# Side-chain replacements in a nanobody against the AgiA carrier domain

The target is the carrier domain of the nonribosomal peptide synthetase AgiA from Aspergillus flavus.

Target sequence: LPESPAERLLVATCANILGTTLHAVSMDSTFIALGGNSLLAMRLLAALRQEGMNCSLRDLLTPMTLGDVARAMSPSS

Starting nanobody, numbered sequentially along the chain: QVQLQESGGGLVQAGGSLRLSCAASGSISSTAIYTWYRQAPGKQREWVATMDYGGDTVYASSVEGRFTLSRDNAKNTVYLQMNSLKPEDTAVYYCNLNQRGGQYWGQGTQVTVSS

All structures and effects on binding here are computed, not measured, and reflect how a structure prediction model judges the interface.

## 1. V58A

Val58 in the binder's CDR2 rests against the target's Arg8, Ala12 and Leu22. Shortening it gives a predicted loss, and the mutant has no reliable pose. Alanine is probably too small to cover this largely nonpolar patch.

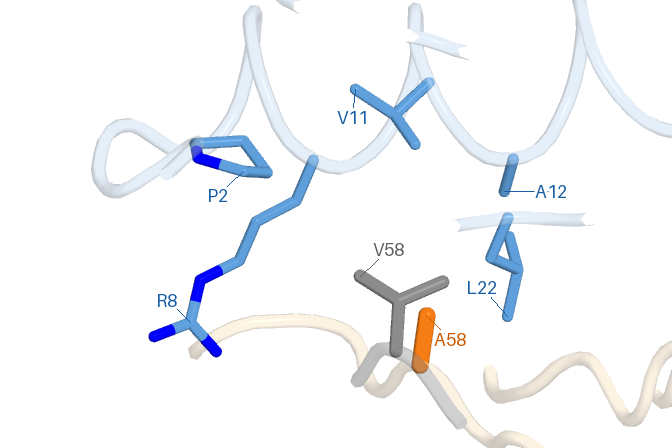
V58A near target Arg8, Ala12 and Leu22, with the old side chain gray, the new one orange and target residues blue. In every panel, a dashed line is a polar contact in that particular model; a bond that most other predictions lack is treated as absent in the text.

## 2. D52A

Asp52, also in CDR2, lies against target Thr21 and Leu22 and hydrogen bonds to the Leu22 backbone. The result is a predicted loss, with uncertain docking. A methyl group cannot make that bond, which may anchor the loop.

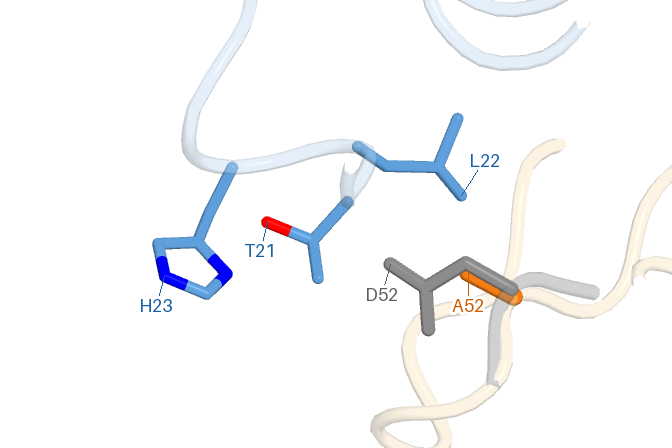
D52A laid onto the parent's pose, beside target Thr21, Leu22 and His23.

## 3. I33Y

Ile33 in CDR1 contacts target Asn16. Tyrosine brings a predicted loss and leaves the binder's placement unclear. The ring may be too bulky here.

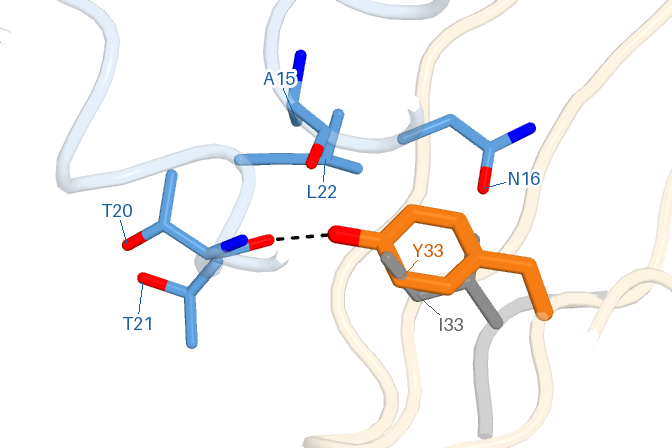
I33Y near target Ala15, Asn16 and Thr20.

## 4. V58L

This replacement lengthens the valine that sits on target Arg8, Ala12 and Leu22. The predicted gain is large, and the mutant becomes the parent.

Leu58 keeps those partners and also reaches target Pro2 and Val11, so it likely fills the patch better. Elsewhere, binder Gln44 picks up target Gly52, while binder Asp56 leaves Leu22.

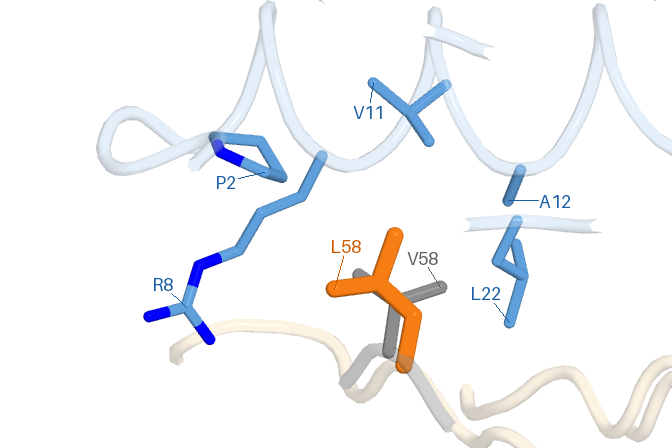
V58L among target Pro2, Arg8, Val11, Ala12 and Leu22.

## 5. Y53S and N98H

Tyr53 in CDR2 covers target Thr20 and Thr21, and Asn98 in CDR3 hydrogen bonds to the side chain and backbone of target Asn16. Together the replacements give a predicted loss.

His98 keeps both bonds and adds contact with target Ile17, but Ser53 only grazes Thr21. Losing the ring is a plausible cause, though neither change is tested alone.

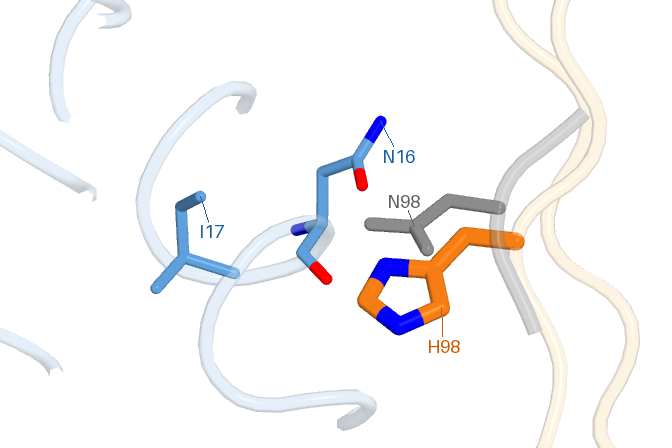
N98H beside target Asn16 and Ile17.

## 6. D52E

Glutamate keeps the charge of Asp52, which bonds to the backbone of target Leu22, but adds a methylene. A large predicted loss follows, with no dependable pose. Charge alone is apparently insufficient: the longer chain probably misplaces the carboxylate.

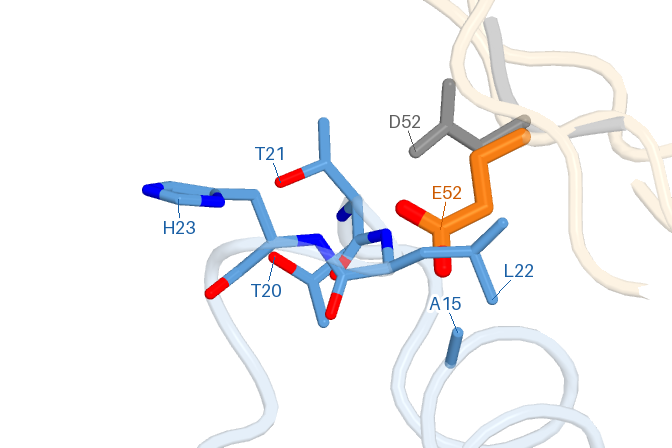
D52E laid onto the parent's pose, near target Thr21 and Leu22.

## 7. N98R

Arginine replaces the asparagine bonded to target Asn16. Predicted binding is essentially unchanged, so the parent stays.

Arg98 still contacts Asn16 but bonds to the target's Ile17 backbone, while binder Asn96 takes up a bond to Asn16. These new bonds may compensate for the old ones.

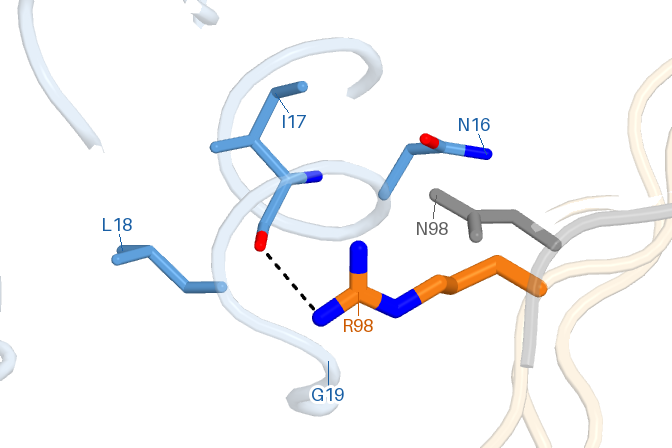
N98R near target Asn16, Ile17 and Gly19.

## 8. G54E

Gly54 in CDR2 has no consistent contact with the target. Glutamate yields a predicted gain and is carried forward.

Glu54 lies against target Thr21 without forming a salt bridge, so added contact surface is a likelier explanation than charge.

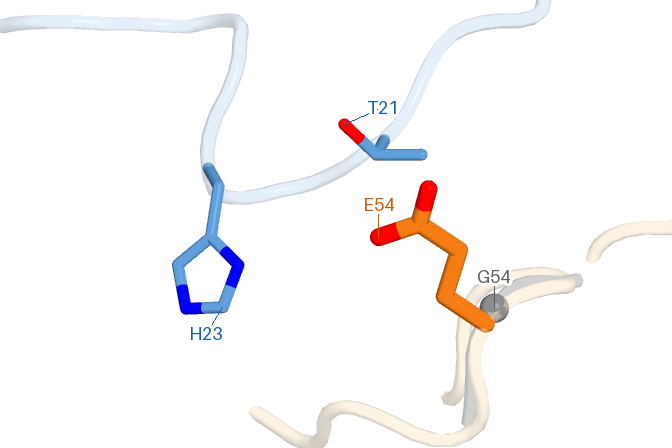
G54E beside target Thr21 and His23.

## 9. D52E and D56E

Two CDR2 aspartates are lengthened: Asp52, bonded to the target's Leu22 backbone, and Asp56, bonded to target His23. The predicted loss is large, and the complex is no longer modelled with confidence. D52E did this alone in mutant 6, so little can be said about Glu56.

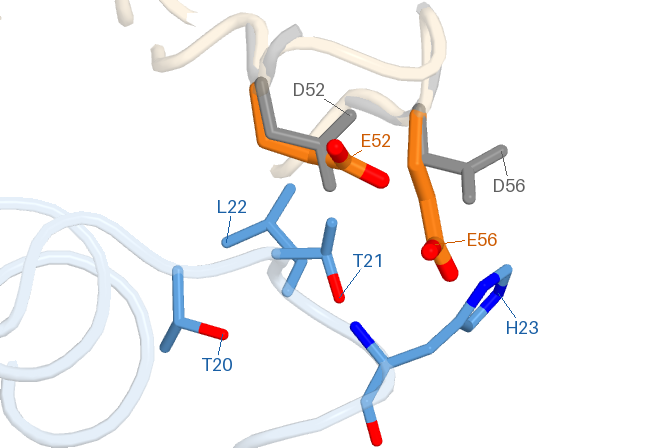
D52E and D56E laid onto the parent's pose, near target Thr21, Leu22 and His23.

## 10. I33K and N98G

In this parent, Ile33 touches target Gly19, and Asn98 still bonds to target Asn16. The pair produces a large predicted loss.

Lys33 stretches across target Ala15, Asn16, Gly19 and Thr20 and bonds to the Thr20 backbone, whereas Gly98 hardly meets Asn16. The lost bonds at 98 may outweigh the new contacts, or lysine may itself be unfavorable.

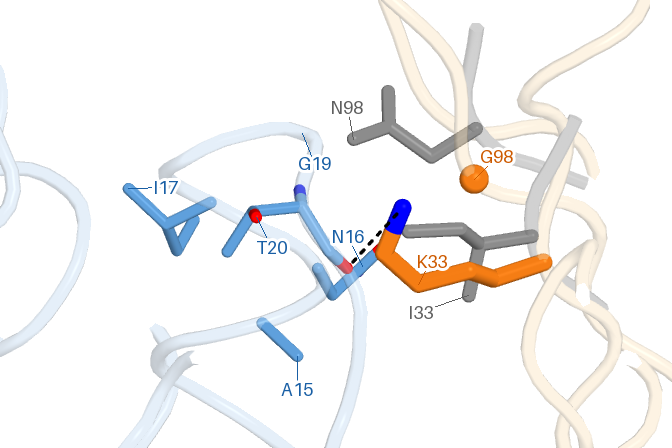
I33K and N98G near target Ala15, Asn16, Gly19 and Thr20.

## 11. E54I and N98S

Glu54 rests on target Thr21, and Asn98 bonds to both the side chain and backbone of target Asn16. This mutant shows a predicted gain and becomes the parent.

Ile54 stays on Thr21, where a nonpolar side chain may suit the threonine methyl. Ser98 retains the backbone bond, and binder Gln103 now bonds to Asn16 too. Binder Leu58 loses touch with target Ala12. The credit cannot be divided between the two replacements.

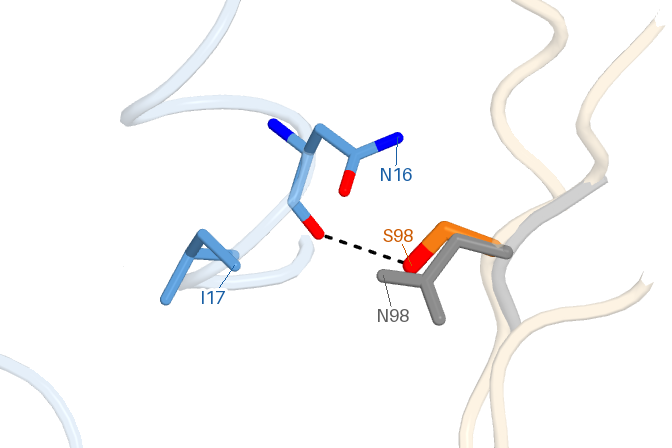
N98S beside target Asn16 and Ile17.

## 12. Y53F

This removes the hydroxyl from the ring lying over target Thr20 and Thr21. The prediction is neutral, and the parent keeps tyrosine. Phe53 touches the same threonines, suggesting that the hydroxyl contributes little.

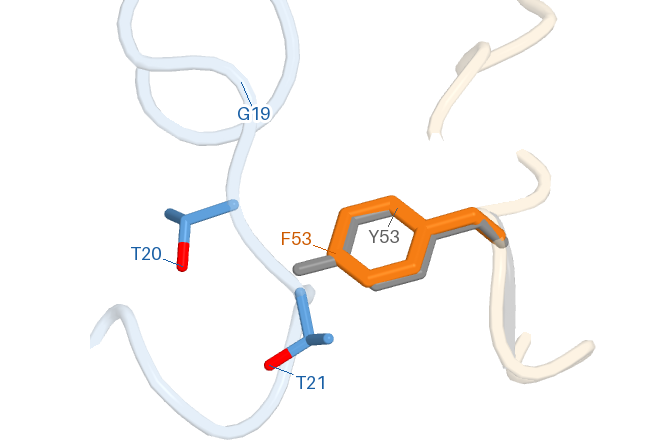
Y53F near target Gly19, Thr20 and Thr21.

## 13. L58I

Leu58, which contacts target Pro2, Arg8, Val11 and Leu22, is swapped for its isomer. That brings a large predicted loss, and no trustworthy pose emerges. Shape seems to matter beyond hydrophobicity: isoleucine, like valine, branches next to the backbone and may fit the patch less well.

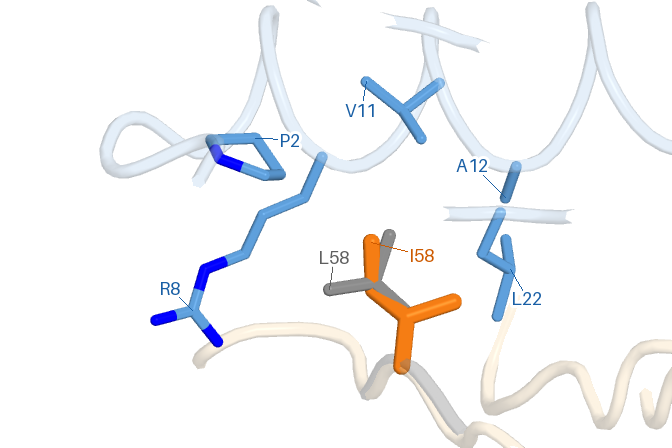
L58I laid onto the parent's pose, among target Pro2, Arg8, Val11 and Leu22.

## 14. D52E

The same replacement now goes into the current parent, where Asp52 still touches target Thr21 and bonds to the Leu22 backbone. Again there is a large predicted loss with unresolved docking. The changes at 54 and 98 apparently do not relax the length requirement.

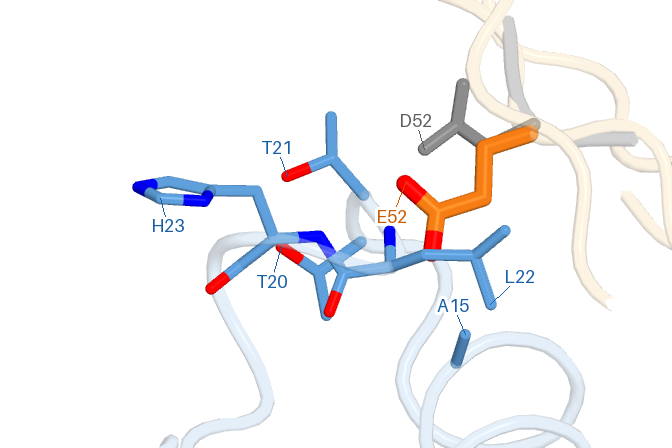
D52E laid onto the parent's pose, near target Thr20, Thr21 and Leu22.

## 15. T50E and S98Q

Thr50 in CDR2 only brushes target Ala12 and Leu22, while Ser98 bonds to the target's Asn16 backbone. The mutant suffers a large predicted loss and cannot be placed reliably.

Burying a carboxylate beside nonpolar residues could be costly. Position 98 accepted a long arginine earlier, making Glu50 the stronger suspect, although it is not isolated.

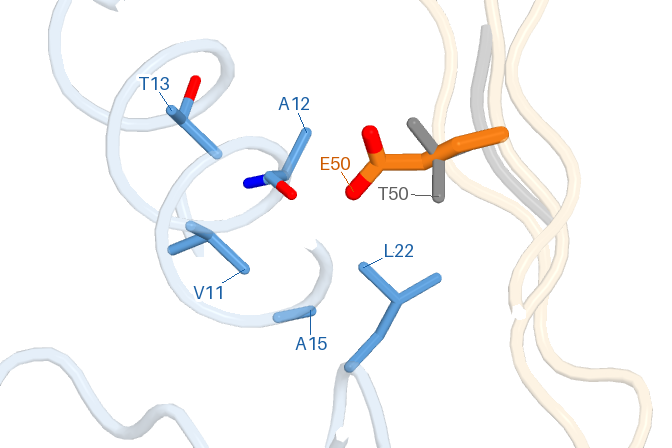
T50E laid onto the parent's pose, near target Ala12, Ala15 and Leu22.

## 16. D52L and L58V

Leucine replaces the aspartate bonded to the target's Leu22 backbone, and Leu58, on target Pro2, Arg8, Val11 and Leu22, reverts to valine. A large predicted loss results, without a clear binding mode. Both could contribute, since a leucine side chain cannot hydrogen bond and Val58 undoes an earlier gain.

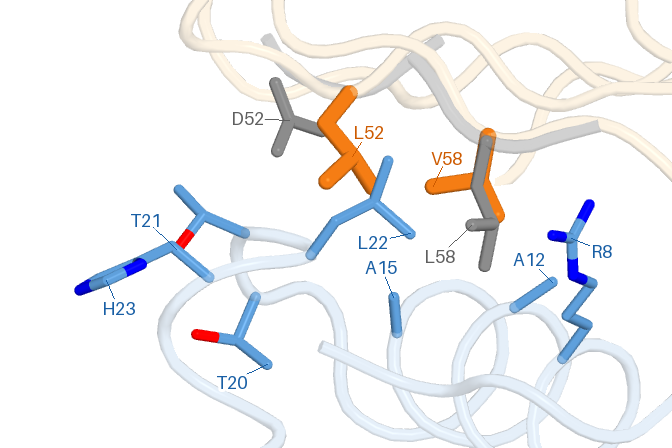
D52L and L58V laid onto the parent's pose, near target Arg8, Ala12, Thr21 and Leu22.

## 17. Y53F and I54F

Tyr53 covers target Thr20 and Thr21, and Ile54 also touches Thr21. Two phenylalanines give a large predicted loss and an uncertain pose. Y53F alone was neutral in this parent, which points to Phe54 or the combination. Adjacent rings may crowd the loop.

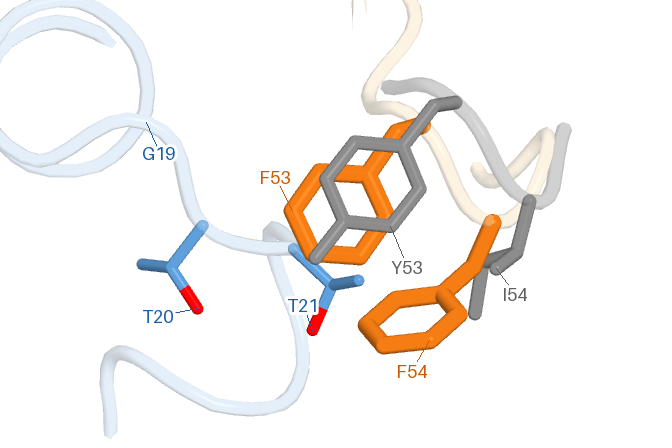
Y53F and I54F laid onto the parent's pose, near target Gly19, Thr20 and Thr21.

## 18. I33L and D56G

Ile33 touches target Gly19 and Thr20, while Asp56 now only skims target Leu22 and His23. There is no clear predicted gain or loss, and the parent is retained.

Leu33 contacts target Ala15 and Gly19, and Gly56 stays marginally near Leu22. Both changes seem tolerated, unless their effects cancel.

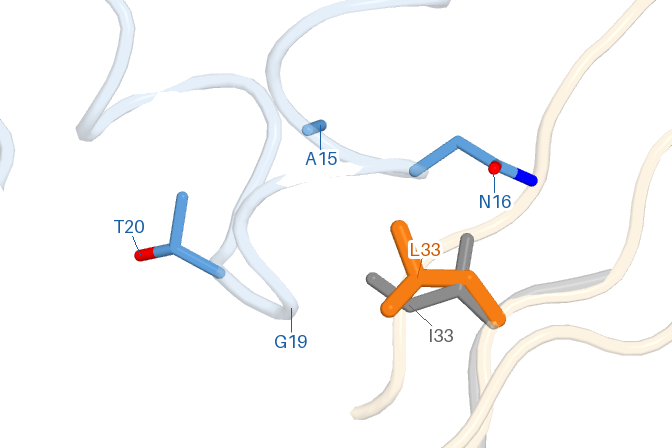
I33L near target Ala15, Asn16, Gly19 and Thr20.

## What the target wants from a binder

The best design is mutant 11, with V58L, G54I and N98S. It has a confidently modelled interface and a large predicted gain over the start.

Final sequence: QVQLQESGGGLVQAGGSLRLSCAASGSISSTAIYTWYRQAPGKQREWVATMDYIGDTLYASSVEGRFTLSRDNAKNTVYLQMNSLKPEDTAVYYCNLSQRGGQYWGQGTQVTVSS

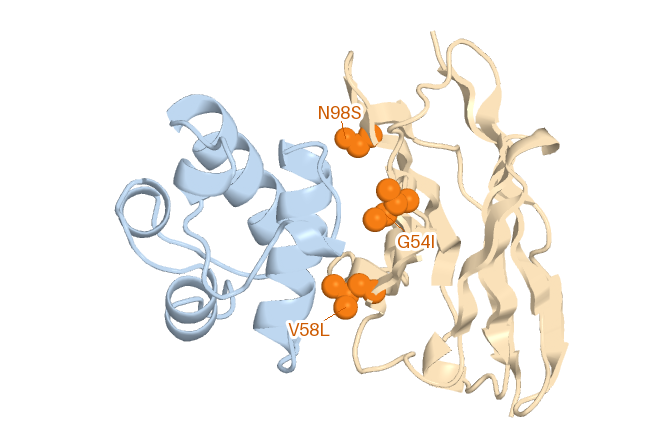
The final complex, with the target pale blue, the binder pale orange and side chains that differ from the start as orange spheres.

The predictions depend heavily on the binder's CDR2. They favor leucine at 58, against target Pro2, Arg8, Val11 and Leu22, and aspartate at 52, bonded to the Leu22 backbone. Over the target's Thr20 and Thr21 loop, they favor an aromatic ring at 53 and a medium-sized side chain such as isoleucine at 54.

Near target Asn16, the favored designs have a hydrogen-bonding residue at binder position 98, with Ser98 supported by Asn96 and Gln103 in the final design. An aliphatic residue suits position 33.

Other binder contacts were never varied, so their importance is untested. Trp47 lies on target Arg8, Leu9 and Ala12, and Arg45 and Glu64 form salt bridges with target Glu51 and Arg8, respectively.

The predictions argue against alanine, valine or isoleucine at 58, any of the replacements tried at 52, and tyrosine at 33. On the weaker evidence of paired replacements, they also discourage Glu50, Ser53, Phe54, and Lys33 with Gly98.